Shaping a minibinder to the helical surface of a Fis-like protein

The binder covers a largely helical surface of a putative Fis-like DNA-binding protein from Gammaproteobacteria, where aliphatic and aromatic side chains lie among charged ones. It is a 94-residue minibinder with two helices joined by a long acidic loop.

Target sequence: MSIHNPDPPVDLLPATPLRDHVYETLRIYFHNLGGQAPSNLYDLVQREVEPPLLEIVMQFTRGNQTKAAAILGLNRGTLRKKLRQYGLS

Starting binder: SSMSKKDQEEALRRALRKIVKEFIKEVIKAFRRAANGDDDDDDDDDDDDDDLFGDDDDDDDADLSDDQIKAATKAFREVWSGFQEALAEAAASS

Predicted structure:
Amino acid sequence: MSIHNPDPPVDLLPATPLRDHVYETLRIYFHNLGGQAPSNLYDLVQREVEPPLLEIVMQFTRGNQTKAAAILGLNRGTLRKKLRQYGLS
Amino acid sequence: SSMSKKDQEEALRRALRKIVKEFIKEVIKAFRRAANGDDDDDDDDDDDDDDLFGDDDDDDDADLSDDQIKAATKAFREVWSGFQEALAEAAASS
Repeated sequence: MSIHNPDPPVDLLPATPLRDHVYETLRIYFHNLGGQAPSNLYDLVQREVEPPLLEIVMQFTRGNQTKAAAILGLNRGTLRKKLRQYGLS
Repeated sequence: SSMSKKDQEEALRRALRKIVKEFIKEVIKAFRRAANGDDDDDDDDDDDDDDLFGDDDDDDDADLSDDQIKAATKAFREVWSGFQEALAEAAASS
């Protein structure tokens, strides 16, 4: 099994603050729960992420759903459905 | 001093909201760089003065160029993928 090098980058800050915060926060919580992630974790995170993410993407594209969908990697129809689901359209 | 289970769950929800806010901050930074990222290429090989028309960015009427959209797409995918990997690693590690 090749350890292909988690080492090297010794960048001054090895990881982004976001990744570190996500990992440390969730690791501590799961440790306190006996090592089990809650069964709805992914859904909870997705519900917390999508509304503000859609909002800033729509602001960035000035309401252009085609460009927003391209940035998000979604079909435009899927984007419209999500915007309606979260009351953003 | 020790917290109840309900208090721990509330603390987790607050931490998740902070994590999401930080994710959104990273996306906003990525979008700002995409909209203003013409500063990164300092010494292009040919000085491309292709912005011939001085696009009226002063109007900010959804005039993002295809290059800006591509840059925003790439940067968003990197932030999103790192976020999802961190979630998966935290959920898998014990």

Every structure and outcome here reflects what a prediction model computes, and none was measured in a laboratory. Each step makes one or more substitutions in the binder and is compared with the parent, the best design so far.

Problem: What does F23Y+I69T+A72V do to the starting design?

Solution: Predicted binding is far weaker. In the parent, Phe23 of helix 1 rests against target Leu18, Val49 and Leu53, while Ile69 and Ala72 of helix 2 both touch target Ile71. The variant cannot be placed reliably. Added polarity or crowding at these nonpolar contacts may be responsible, but no one substitution can be blamed.

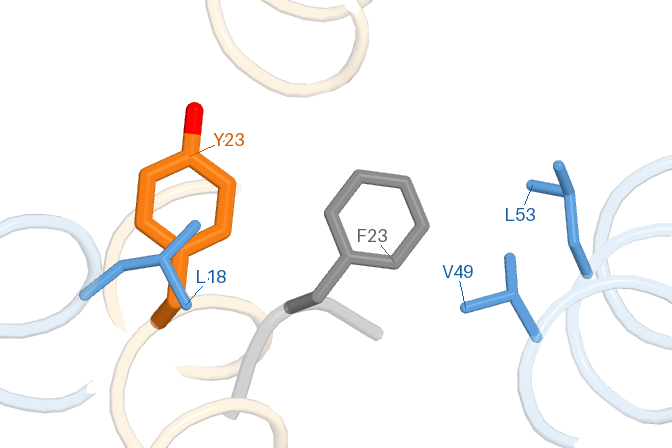
F23Y is overlaid on the parent's pose, with the old side chain gray, the new one orange and target Leu18, Val49 and Leu53 blue. In every panel, a dashed line is a polar contact in that particular model; some don't hold up in repeat predictions, and the text doesn't count them.

Problem: How does F31D, in helix 1, fare?

Solution: It is predicted to destabilize the complex greatly. The binder's Phe31 covers target Ile56, Val57, Phe60 and Ile71, and with aspartate the model finds no dependable arrangement. A short, charged side chain probably leaves this oily patch uncovered and is costly to bury.

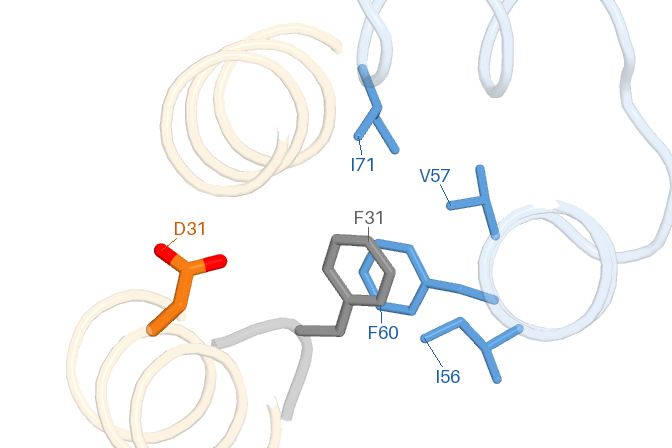
F31D is overlaid on the parent's pose near target Ile56, Val57, Phe60 and Ile71.

Problem: What follows from L12M, early in helix 1?

Solution: Predicted binding is essentially unchanged. Methionine keeps leucine's contact with target Tyr29 and also reaches Pro38. The two side chains are similarly sized and nonpolar, so either seems to serve. The parent stays.

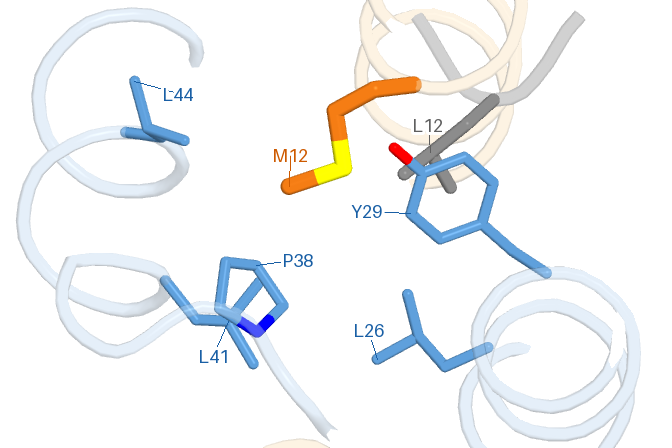
L12M appears among target Leu26, Tyr29, Pro38, Leu41 and Leu44.

Problem: What is the effect of F31A?

Solution: Predicted affinity is much lower, and the binder's placement becomes uncertain. Alanine brings no charge, so losing the ring's coverage of the patch around target Phe60 appears damaging in itself.

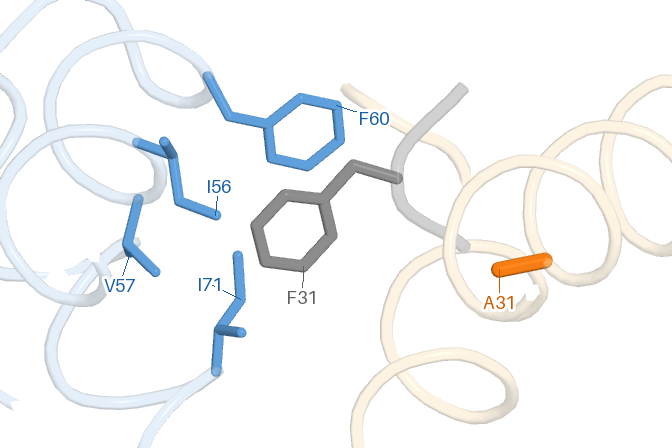
F31A is overlaid on the parent's pose beside target Ile56, Val57, Phe60 and Ile71.

Problem: How does Q8F, in helix 1, compare with the parent?

Solution: Predicted affinity is about the same. The binder's Gln8 only grazes target Tyr29, whereas phenylalanine lies against Tyr29, Asn32 and Leu33. This extra contact at the end of the interface brings no evident benefit and is not kept.

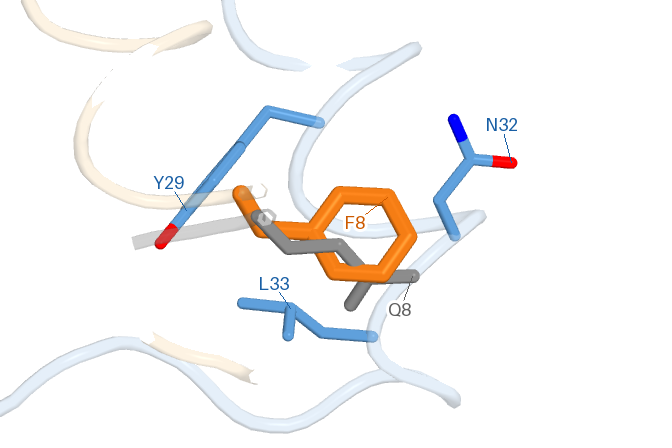
Q8F is shown by target Tyr29, Asn32 and Leu33, with the parent overlaid on the new pose.

Problem: What happens with L16F, also in helix 1?

Solution: Predicted binding is weaker. The binder's Leu16 fits against target Leu44 and Val45; phenylalanine keeps Val45 but trades Leu44 for Leu26. Both side chains are hydrophobic, which suggests that the broad, rigid ring has a less suitable shape.

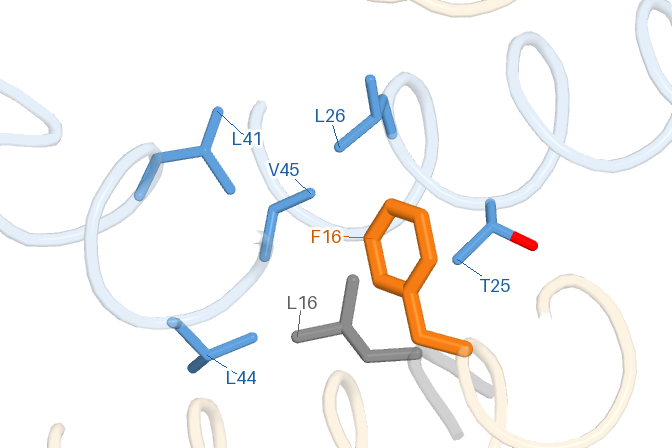
L16F is drawn with target Thr25, Leu26, Leu41, Leu44 and Val45.

Problem: Where does R17E+F23T+L87M lead?

Solution: By the model, this variant is far less likely to bind, and its contacts cannot be trusted. The binder's Arg17 forms a salt bridge with target Glu48, which glutamate could repel. Threonine removes the ring that meets target Leu18, Val49 and Leu53, and methionine replaces a leucine on target Val22 and Val45. Their separate shares are unknown.

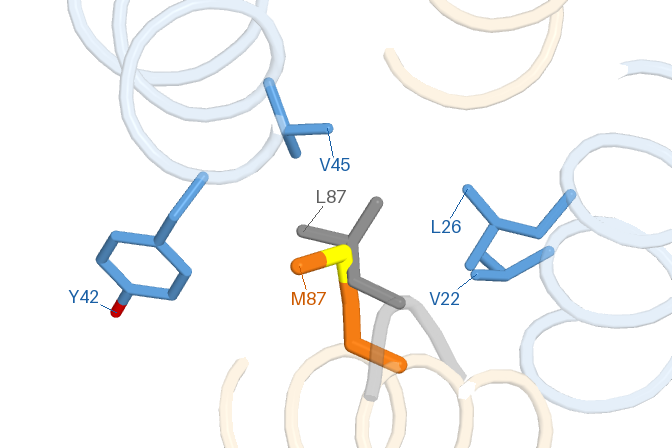
L87M is shown with target Val22, Leu26, Tyr42 and Val45.

Problem: What does T73R do in helix 2?

Solution: It is predicted to stabilize the complex, and the variant becomes the parent. Arginine touches target Ile71 just as threonine does, plausibly through its long hydrocarbon stem. Far away, binder Gln8, Ala11 and Leu12 gain contacts while Ala15 and Phe23 lose some. The contacts offer no clear explanation.

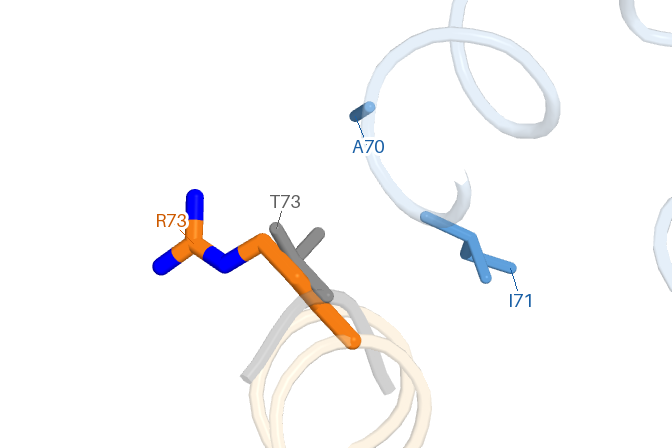
T73R appears beside target Ala70 and Ile71.

Problem: How does this parent respond to I19P+A91V+S94Q?

Solution: Predicted affinity is higher, and all three substitutions are carried forward. In helix 1, Pro19 retains target Val22 and Thr25 and exchanges Leu26 for His21. Proline usually strains a helix, yet it is accommodated here. In helix 2, Ala91 hardly reaches the target, while the larger Val91 meets target Phe30 and Tyr42. Binder Gln94 touches target Phe30, as serine does. Better coverage of these aromatic rings may help, but no substitution is tested alone.

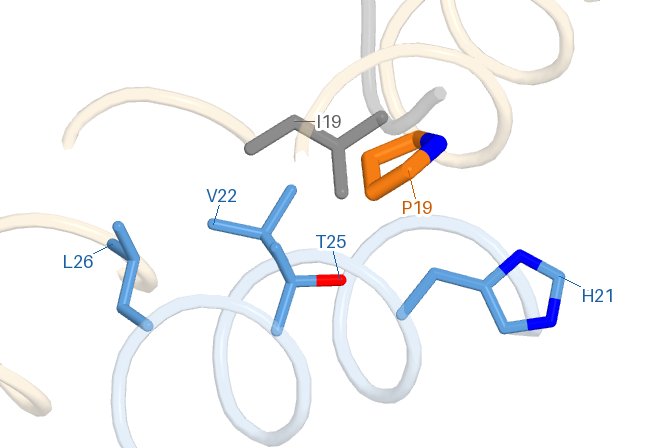
I19P is drawn with target His21, Val22, Thr25 and Leu26.

Problem: What comes of R13Y+F53K+A72I?

Solution: Predicted binding is reduced. Binder Tyr13 still touches target Glu48 but cannot make arginine's salt bridge. Binder Ile72 keeps target Ile71 and loses Phe60, and loop position 53 has no lasting contact in either form. Nearby contacts with target Ile56 and Thr61 also lapse, so isoleucine may wedge the surfaces apart, though the missing charge could matter as much.

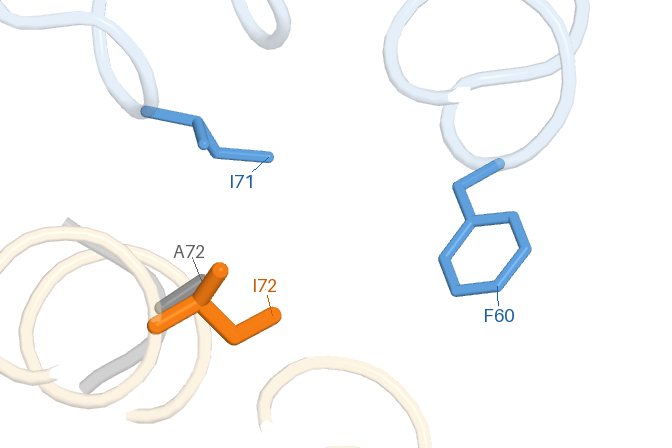
A72I is shown next to target Phe60 and Ile71.

Problem: What is the result of A86G, in helix 2?

Solution: Predicted binding is stronger, and glycine joins the parent. Alanine sits against target Arg19 and Val22, which glycine only brushes, while the binder's neighboring Glu85 gains contact with Arg19. Removing the methyl group may let that arginine settle closer, outweighing glycine's usual cost to a helix.

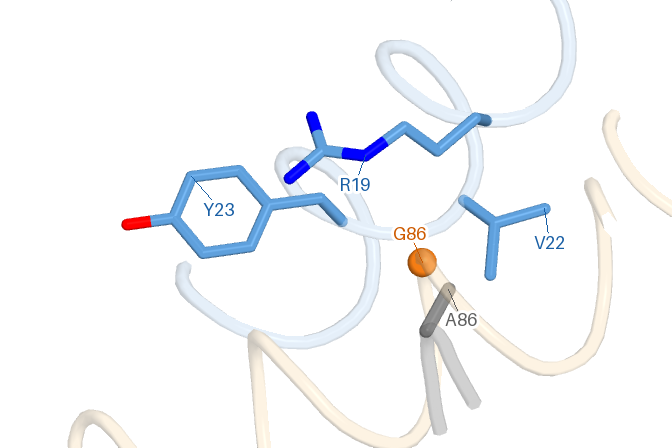
A86G appears with target Arg19, Val22 and Tyr23.

Problem: How does F31Y+E89T+Q94G fare?

Solution: It is predicted to destabilize the complex. Binder Tyr31 holds target Phe60 and Ile71 but loses Ile56 and Val57, perhaps because its hydroxyl suits the nonpolar patch poorly. Binder Thr89 gives up the salt bridge to target Arg19, and Gly94 scarcely reaches target Phe30. Any of these losses could contribute.

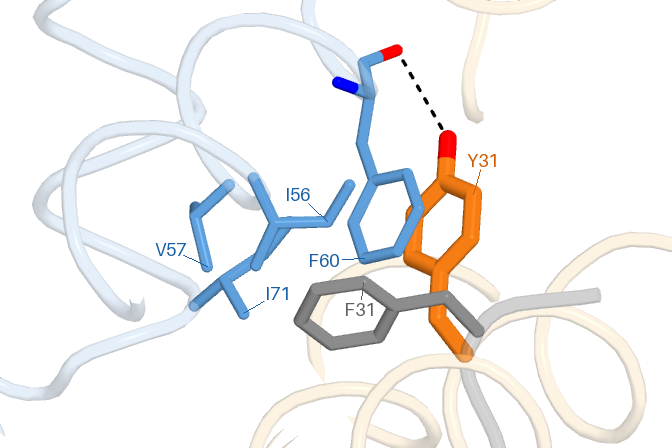
F31Y is drawn among target Ile56, Val57, Phe60 and Ile71.

Problem: What does V27I do in helix 1?

Solution: Predicted affinity holds about level. Both side chains are branched and nonpolar, and both touch target Ile56. The extra carbon finds no new partner, and valine stays.

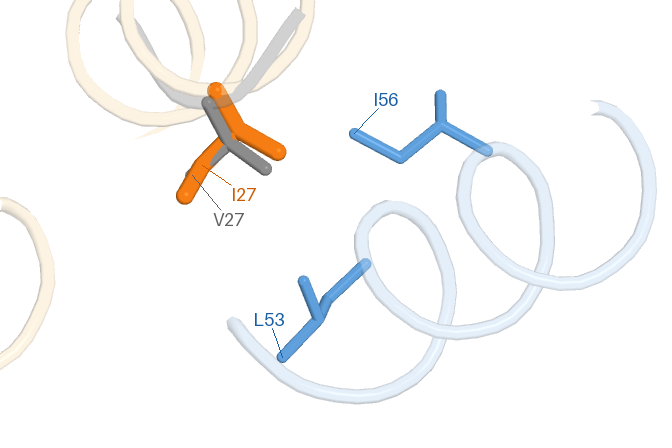
V27I is shown by target Leu53 and Ile56.

Problem: What about I28V, one position along?

Solution: The variant is about as likely to bind as the parent, by the model. Valine still reaches target Ile56, so the shorter side chain appears sufficient, though it is not adopted.

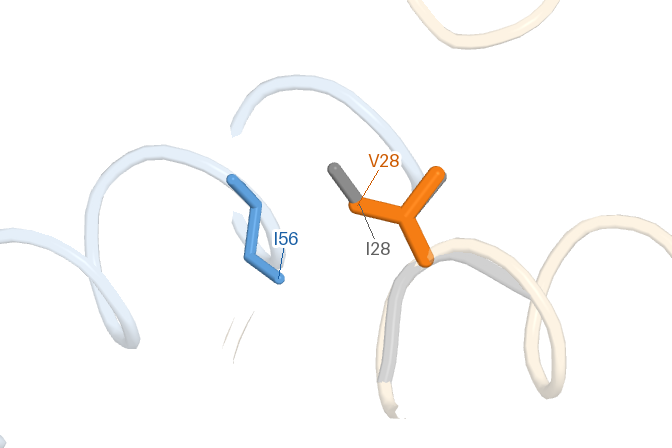
I28V appears beside target Ile56.

Problem: What follows from E85W, in helix 2?

Solution: Predicted binding is effectively unchanged. Glutamate touches target Leu13 and pairs with the charge of Arg19, whereas tryptophan lies against target Pro6, Pro9 and Arg19. New packing may offset the lost salt bridge. The parent keeps glutamate.

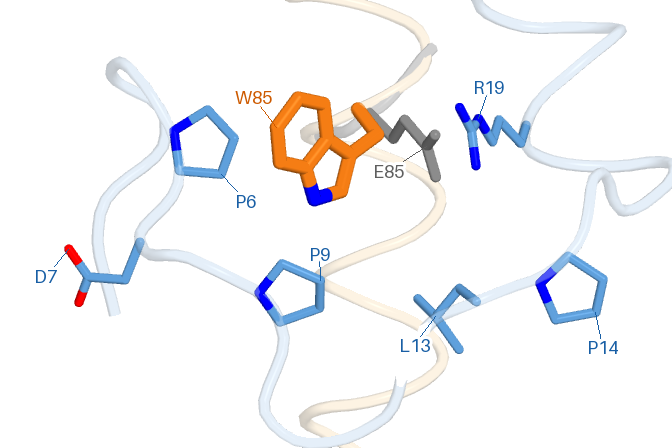
E85W is drawn with target Pro6, Pro9, Leu13 and Arg19.

Problem: How does E9Q+I28L+F76I compare?

Solution: Predicted affinity is similar, and the parent stands. Binder positions 9 and 28 keep their respective partners, target Leu44 and Ile56. In helix 2, Ile76 retains target Leu53 but loses Leu72. At least in this combination, position 76 does not need a ring.

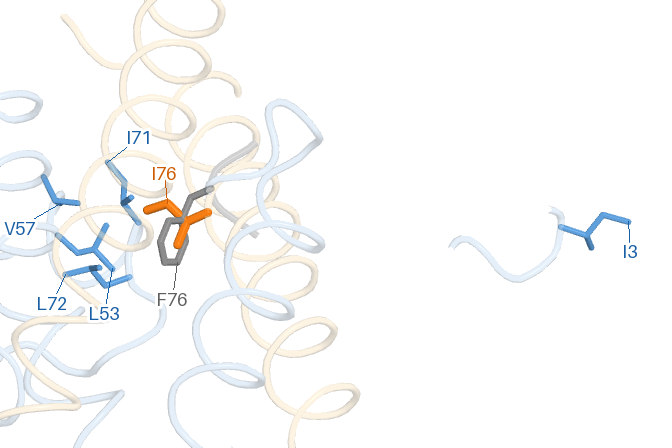
F76I is shown among target Leu53, Val57, Ile71 and Leu72.

Problem: What happens with F31L+W80T+E89A?

Solution: Predicted binding stays about the same, so the parent is retained. Binder Leu31 keeps only target Phe60, Thr80 no longer reaches target Val49, and Ala89 loses the salt bridge to target Arg19. Meanwhile binder Val27 picks up target Leu53 and binder Phe76 picks up target Ile71, which may compensate. Leucine, unlike alanine or aspartate, perhaps supplies enough nonpolar bulk at position 31, although the surrounding sequence differs from that in the earlier steps.

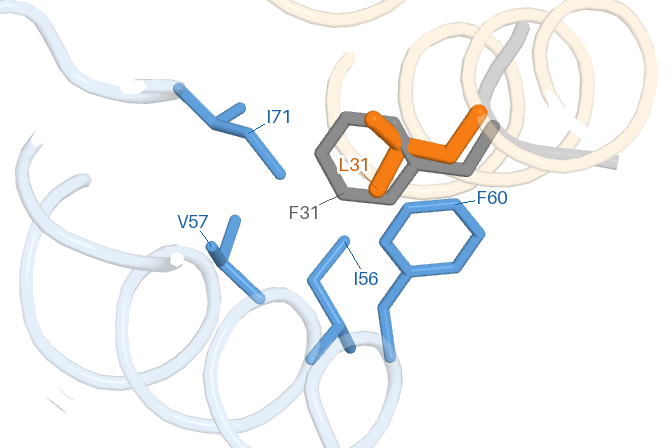
F31L appears with target Ile56, Val57, Phe60 and Ile71.

Problem: What is the effect of F83W, in helix 2?

Solution: It is predicted to leave the complex about as stable as before. Tryptophan touches the same target residues as phenylalanine: Leu18, Val22, Val45 and Val49. The site seems to accept a larger ring without rewarding it, and phenylalanine remains.

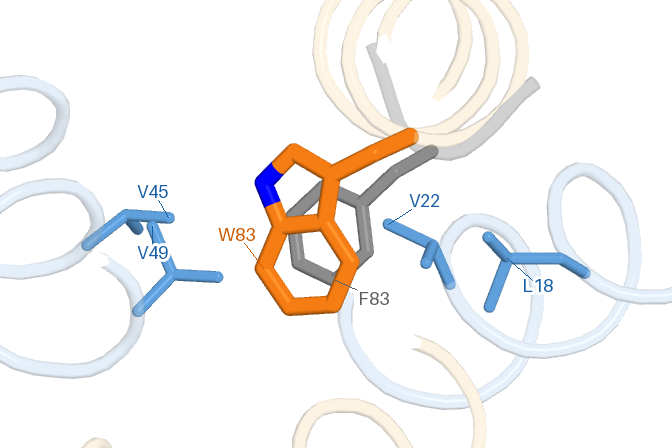
F83W is drawn among target Leu18, Val22, Val45 and Val49.

Problem: What does the adjacent Q84M do?

Solution: Predicted affinity shows no clear change. Glutamine has no consistent partner, while methionine reaches target Tyr42. Methionine often pairs well with aromatic rings, but this contact apparently adds little and is not kept.

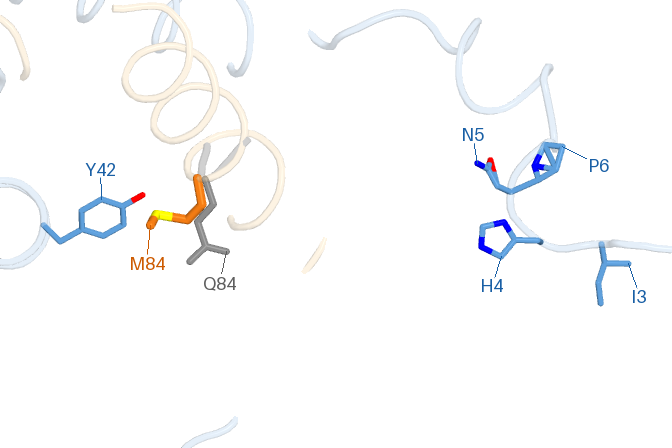
Q84M is shown near target Ile3, His4, Asn5, Pro6 and Tyr42.

The best design overall carries I19P+T73R+A86G+A91V+S94Q, and its predicted binding is far stronger than that of the starting design.

Final binder: SSMSKKDQEEALRRALRKPVKEFIKEVIKAFRRAANGDDDDDDDDDDDDDDLFGDDDDDDDADLSDDQIKAARKAFREVWSGFQEGLAEAVASQ

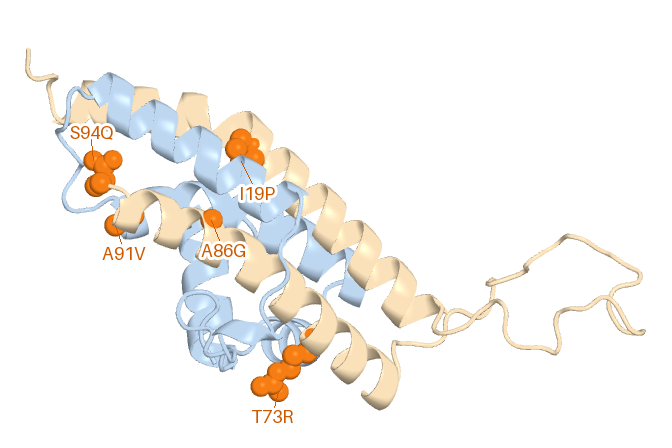
The final complex has the target in pale blue and the binder in pale orange, with side chains that differ from the start as orange spheres.

Against this target, the predictions favor a long hydrophobic face on both binder helices. The clearest requirement is a sizeable nonpolar side chain at position 31, facing target Ile56, Val57, Phe60 and Ile71: phenylalanine serves, and leucine is tolerated in one combination. Binder Phe23 and Phe83 cover the patch around target Leu18 and Val49, with tryptophan also accepted at 83, and leucine is preferred to phenylalanine at 16. Positions 12, 27 and 28 accept conservative nonpolar exchanges.

Around this core, the predictions favor binder Arg73, Gly86 and, as a group, Pro19, Val91 and Gln94. Binder Arg13 pairs with target Glu48, and binder Glu85 and Glu89 with target Arg19, although each glutamate is replaced in a variant with unchanged predicted binding.

The model argues most directly against a tiny or charged residue at binder position 31. Polar replacements for Phe23, bulkier residues at 72 and loss of positive charge facing target Glu48 also deserve caution, though that evidence comes only from combined substitutions. Extra hydrophobic contacts from binder positions 8, 84 and 85 do not by themselves raise predicted affinity.